# Mutating a nanobody against a Ruminococcus WXG100 protein

The target was a WXG100 family type VII secretion target from Ruminococcus.

Target sequence: MSEHTIRAQTEHPEEAILAFSKELGEYVDTMSRLFLQLKQEHANMHDFWRGEQYDRFSAFLDATVADAVKQLKLLHAMEGDLARKAKLLREAQRQ

Starting nanobody, numbered sequentially: QVQLQESGGGLVQAGGSLRLSCAASGNTNNLYVMGWYRQAPGKEREFVAAIFGRGEILYADSVKGRFTISRDNAKNTVYLQMNSLKPEDTAVYYCASIFDGYWGQGTQVTVSS

This is the structural model for those sequences.
Amino acid sequence: MSEHTIRAQTEHPEEAILAFSKELGEYVDTMSRLFLQLKQEHANMHDFWRGEQYDRFSAFLDATVADAVKQLKLLHAMEGDLARKAKLLREAQRQ
Amino acid sequence: QVQLQESGGGLVQAGGSLRLSCAASGNTNNLYVMGWYRQAPGKEREFVAAIFGRGEILYADSVKGRFTISRDNAKNTVYLQMNSLKPEDTAVYYCASIFDGYWGQGTQVTVSS
């Protein structure tokens, strides 16, 4: 974290929480996209590659993506929770 | 429990355009990766496009530059704008919440030559 980012977080905590929530959401989007893209590229290979080795790799890939998606869903929920916390802090400062 | 309902399919001439809509209802919290798949007769269902919670987008190579996916979170609706349609685009189009496993019932798109 840069010195500018650290200073902004200490002066405006609700803004710092929102900034982190945004970065977390961008990370979740990027990772989700890369896993979906990997699955799509693997599915496209079925036009040229068939058989037991393909099926075993497909099963491994499906299991790997399922595990990763489980964790990404948790991070997505955390993103939402952080955004809600920041809104509550903002409303408290206005009152 | 989420219901997905597609609309906007129909018959169109090659080179034409259609806009598909997918309305989500029910417990729609945490639907962050939405997308479209299609299935032509005798073929496997194939990926078309996806849109992610912060607006990242992924397209199948066969539709890049012709199709545009977009999302209106306030309406819980995902759109697929299909331009420069070809007979090869003829299929049943399905809306999906990709990682949650929810699917719509599909809408037919037929592109005549």

All structures and effects described here came from computational prediction, and none was measured.

1. The Y32F variant, mutated in CDR1, was predicted to bind more favorably than the starting design. The tyrosine had rested against target V28 and H76 and hydrogen-bonded to target S32. Phenylalanine gave up that bond but added contact with target L72 and K73, suggesting that this partly hydrophobic patch suits a ring without a hydroxyl. This variant became the template, the design on which further mutations were made.

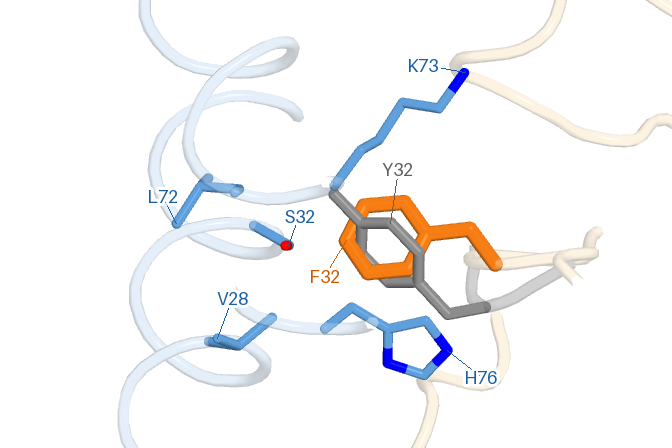
Y32F beside target V28, S32, L72, K73 and H76, with the old side chain gray, the new one orange and target residues blue. The close-ups each come from a single predicted structure, whose polar contacts are dashed; the discussion ignores those that don't recur across predictions.

2. Following F52H and L58W in CDR2, predicted binding was essentially unaltered, and the template was kept. H52 replaced the phenylalanine's packing against target D29, S32 and R33 with a hydrogen bond to S32. W58 retained target L36 and traded Q37 for R33. Binder G53 and R54 lost backbone bonds to target D29, perhaps offset by a new salt bridge from binder E44 to target R50.

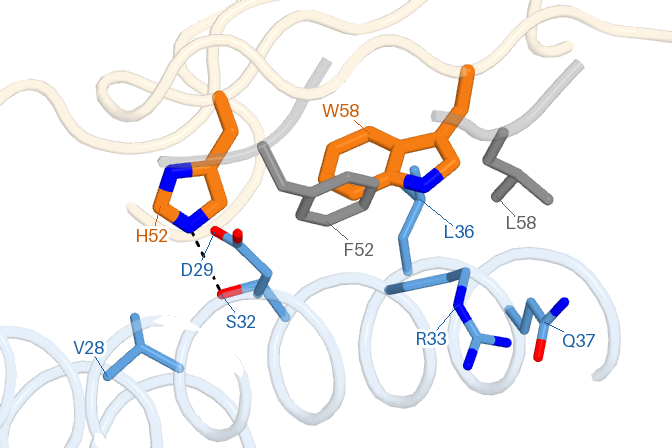
F52H and L58W with target D29, S32, R33, L36 and Q37.

3. The form carrying F52L and L58P was modelled to grip about as tightly as the template, which stayed. L52 reached the same target residues as phenylalanine, while P58 only grazed target L36. Binder F47 lost target L36 and Q40, but binder F99 picked up target F35 and K39, so packing seemed to be redistributed.

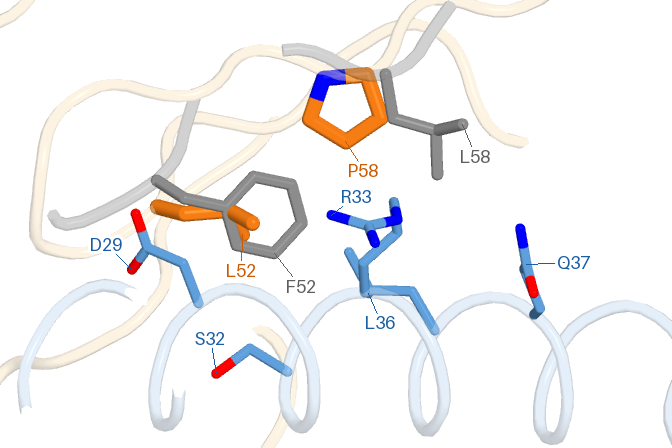
F52L and L58P with target D29, S32, R33, L36 and Q37.

4. In the modelled complex, the CDR3 variant F99W bound about as favorably as the template and was not adopted. The larger ring kept target L36 and V69, left S32 and reached K39 and V65, while its backbone bonded to target K73. The extra reach brought no evident benefit.

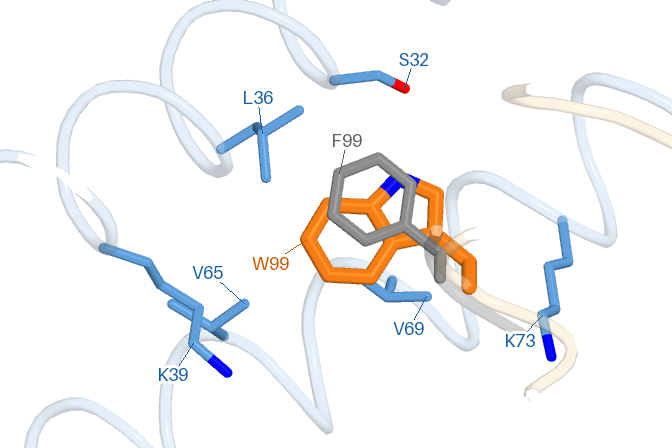
F99W among target S32, L36, K39, V65, V69 and K73.

5. Following G53R in CDR2, predicted binding was reduced. Arginine formed a salt bridge with target E79, but the glycine's backbone hydrogen bond to target D29 disappeared. Binder F52 also lost D29, and binder F32 lost target L72 and K73. Accommodating the long side chain probably cost more than the charge pair returned.

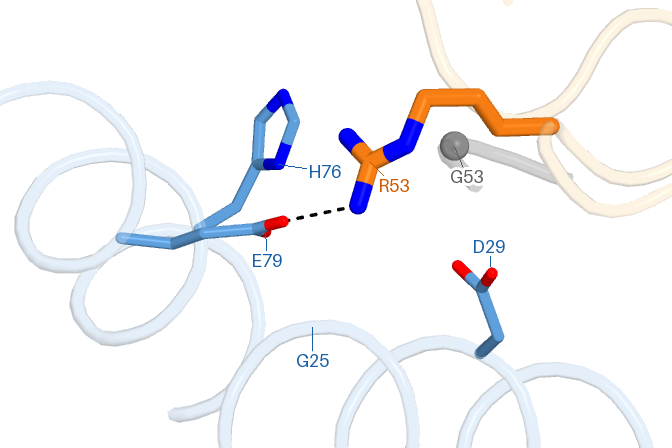
G53R with target G25, D29, H76 and E79.

6. The G53S form was expected to hold the target about as tightly as the template. Serine was small enough to preserve the backbone bond to target D29, and its hydroxyl bonded to that residue as well. The added bond gave no clear advantage, and the template was unchanged.

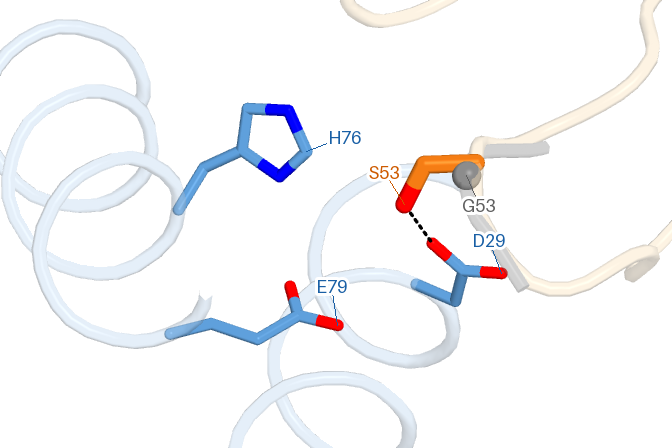
G53S with target D29, H76 and E79.

7. The CDR2 variant G55L was computed to bind less favorably than the template. Both residues only brushed target D29, so the contacts did not explain the result. Glycine may allow a loop conformation that leucine adopts poorly.

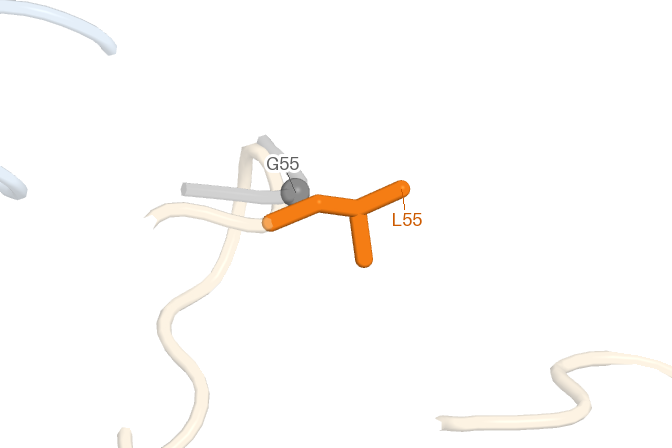
G55L, with no target residue near enough to be drawn.

8. After L58M, predicted binding was about the same, and leucine was retained. Methionine lay against target L36 and Q37 just as leucine had, consistent with one flexible hydrophobic side chain standing in for another.

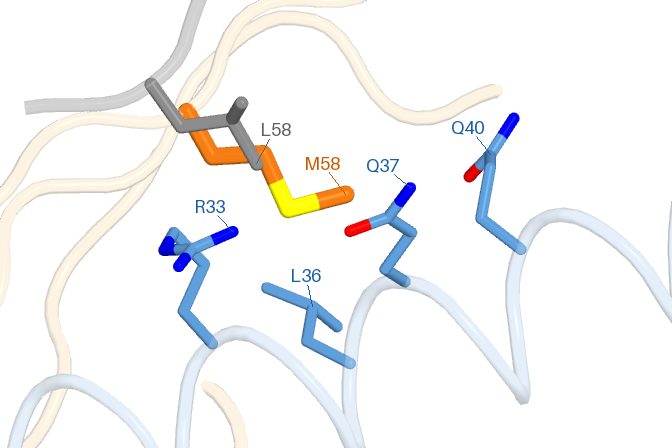
L58M with target R33, L36, Q37 and Q40.

9. The D100H form, mutated in CDR3, was predicted to grip more tightly and became the template, now carrying Y32F and D100H. Aspartate had made a salt bridge with target K73, whereas histidine packed against that lysine. Binder F99 meanwhile lost contact with target L36. An exposed salt bridge often returns little once its charges shed water, which may be why a ring did better here.

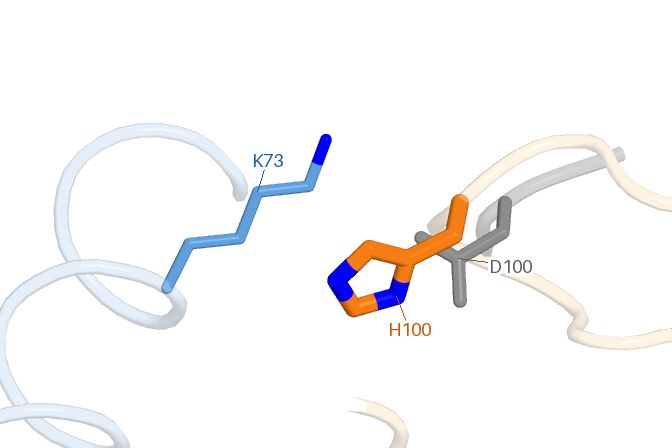
D100H beside target K73.

10. The variant combining F32Y and F52H was predicted to bind far less favorably than the new template. It could not be placed reliably on the target, leaving no new contacts to interpret. Both mutations put polar groups on rings that had supplied packing, F32 around target V28 and L72, and F52 around target S32 and R33. The damage could not be assigned to either alone.

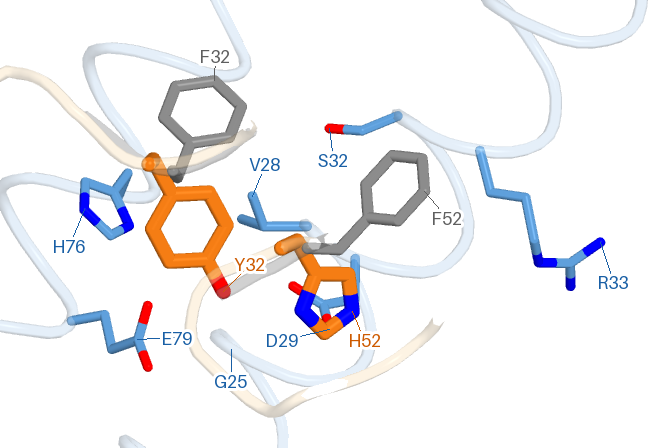
F32Y and F52H laid onto the earlier design's pose, with target V28, D29, S32, R33 and H76.

11. Following R54K in CDR2, computed binding was effectively unaltered, and arginine stayed. Lysine lost contact with target K22 but preserved the packing against G25 and D29, the backbone bond to D29 and the salt bridge with E79. Either long, positive side chain seemed adequate.

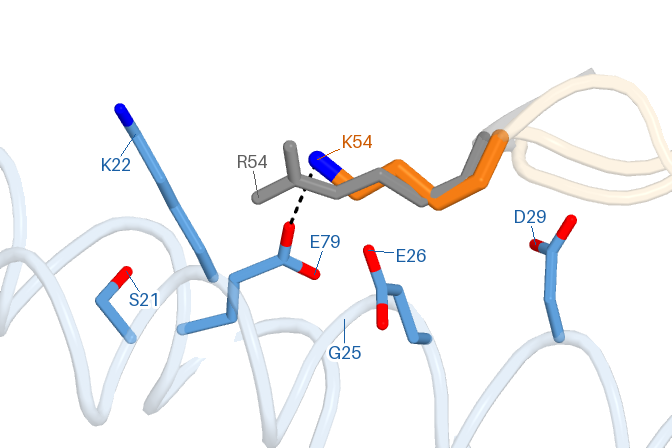
R54K with target K22, G25, D29 and E79.

12. With R54K and F99W together, the binder was modelled to hold on about as tightly as the template. K54 again paired with target E79, and W99 exchanged target S32 for L36 and V65 while keeping V69. Mutations that had been neutral separately were also neutral together, and neither was carried forward.

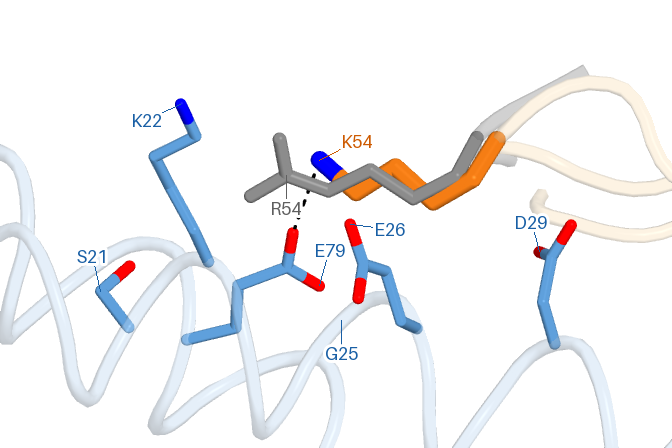
R54K with target S21, K22, G25, E26, D29 and E79.

13. In the predicted complex, the L58I variant bound far less favorably than the template. Isoleucine left target L36 and Q37 for R33. Binder E56 ended up with its negative charge near that of target D29, and binder F99 lost its backbone bond to target K73. Isoleucine branches closer to the backbone than leucine, which may have shifted how CDR2 sat on the helix.

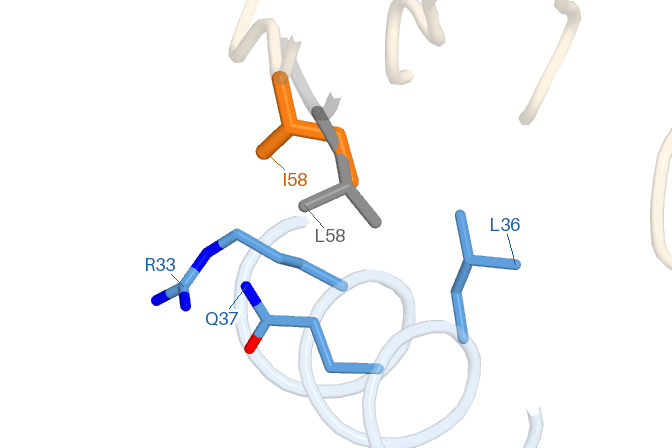
L58I with target R33, L36 and Q37.

14. When F99W was made alone on the H100-containing template, predicted binding was again largely unaltered. Tryptophan added target L36 and V65 to the existing S32 and V69 contacts but lost the backbone bond to target K73. The template kept phenylalanine.

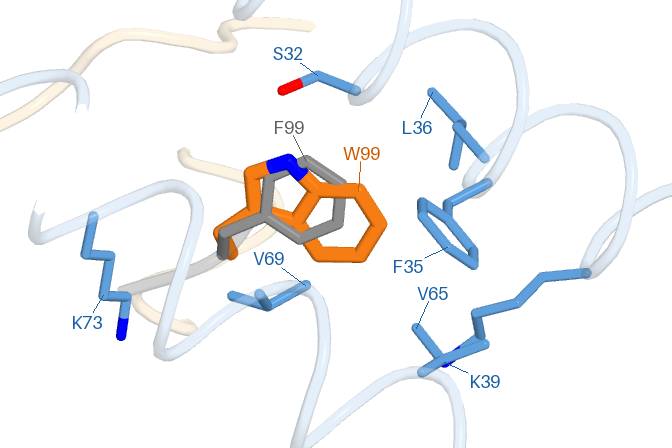
F99W with target S32, L36, V65, V69 and K73.

15. The form carrying G53S and E56S in CDR2 was predicted to grip more tightly and became the template. E56 had formed a salt bridge with target R33 and a hydrogen bond to T30, but also lay against the acidic D29. S56 instead bonded to D29 through both backbone and hydroxyl, while S53 lost the glycine's backbone bond and only skimmed target G25, V28 and D29. Replacing an acid with a hydrogen-bond donor beside D29 plausibly helped. G53S had been neutral on an earlier template, but E56S was never tested alone, so the gain belonged to the pair.

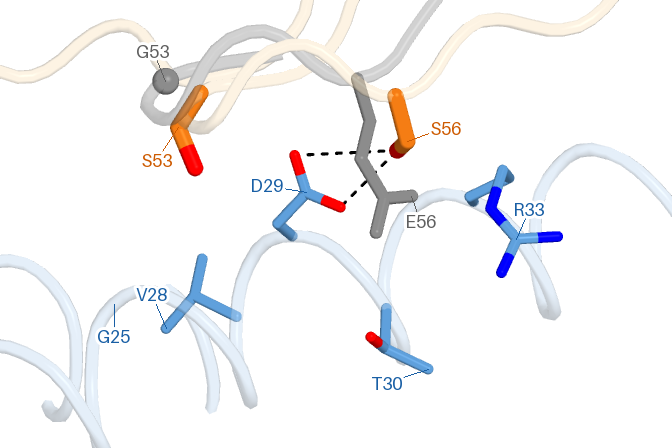
G53S and E56S with target G25, V28, D29, T30 and R33.

16. The CDR1 variant N30D was computed to bind less favorably than this template. Asparagine had made glancing contact with target H76, and aspartate found no stable partner. Binder N29 lost its backbone bond to H76, while binder F52 and R54 lost packing against target D29 and K22, respectively. The new charge may have unsettled the neighboring loops.

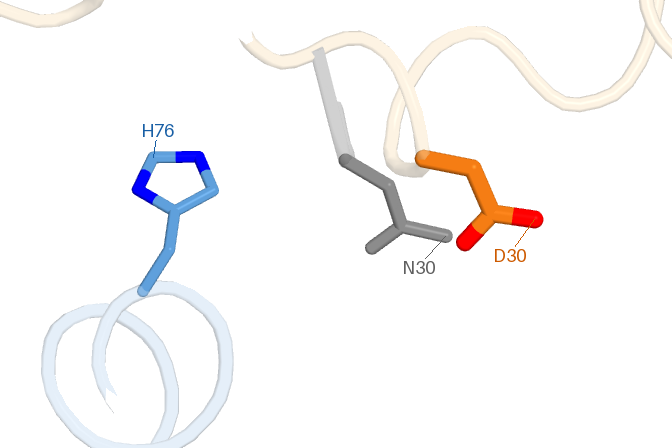
N30D near target H76.

17. Following L58I on the template containing S53 and S56, predicted binding was reduced. Isoleucine kept target Q37 this time but again exchanged L36 for R33, and binder G55 and S56 lost their backbone bonds to target D29. This too suggested that its branching displaced CDR2.

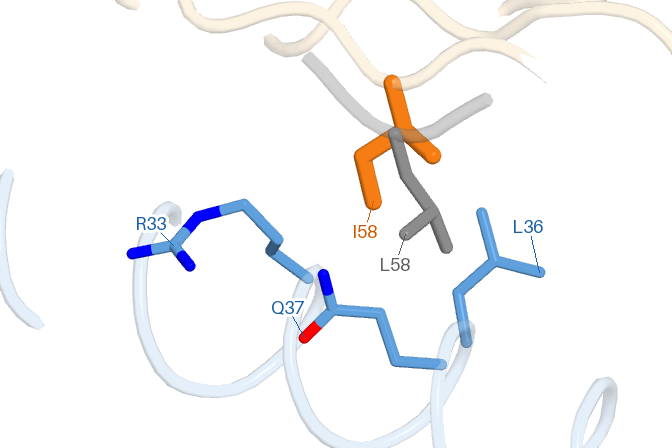
L58I beside target R33, L36 and Q37.

The best design was variant 15, carrying Y32F, G53S, E56S and D100H. It was predicted to bind far more favorably than the starting nanobody, and its interface was modelled with confidence.

Final sequence: QVQLQESGGGLVQAGGSLRLSCAASGNTNNLFVMGWYRQAPGKEREFVAAIFSRGSILYADSVKGRFTISRDNAKNTVYLQMNSLKPEDTAVYYCASIFHGYWGQGTQVTVSS

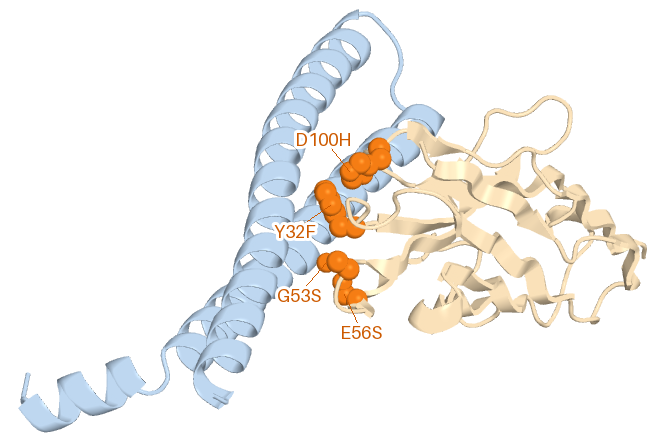
The final complex, with the target pale blue, the binder pale orange and side chains that differ from the start as orange spheres.

Overall, the predictions favored hydrophobic packing along the target's helices. Binder position 32 preferred phenylalanine to tyrosine against target V28, L72, K73 and H76. Binder F47, F52, L58, I98 and F99 surrounded target L36, with methionine tolerated at 58 and tryptophan at 99. At binder position 100, histidine against target K73 was favored over a salt-bridging aspartate.

Around target D29, the predictions favored small CDR2 residues and backbone hydrogen bonds: serines together at 53 and 56, and glycine at 55. Arginine or lysine at binder position 54 supplied the positive charge for target E79. The binder changes they argued against were arginine at 53, leucine at 55, isoleucine at 58, aspartate at 30, and tyrosine at 32 combined with histidine at 52.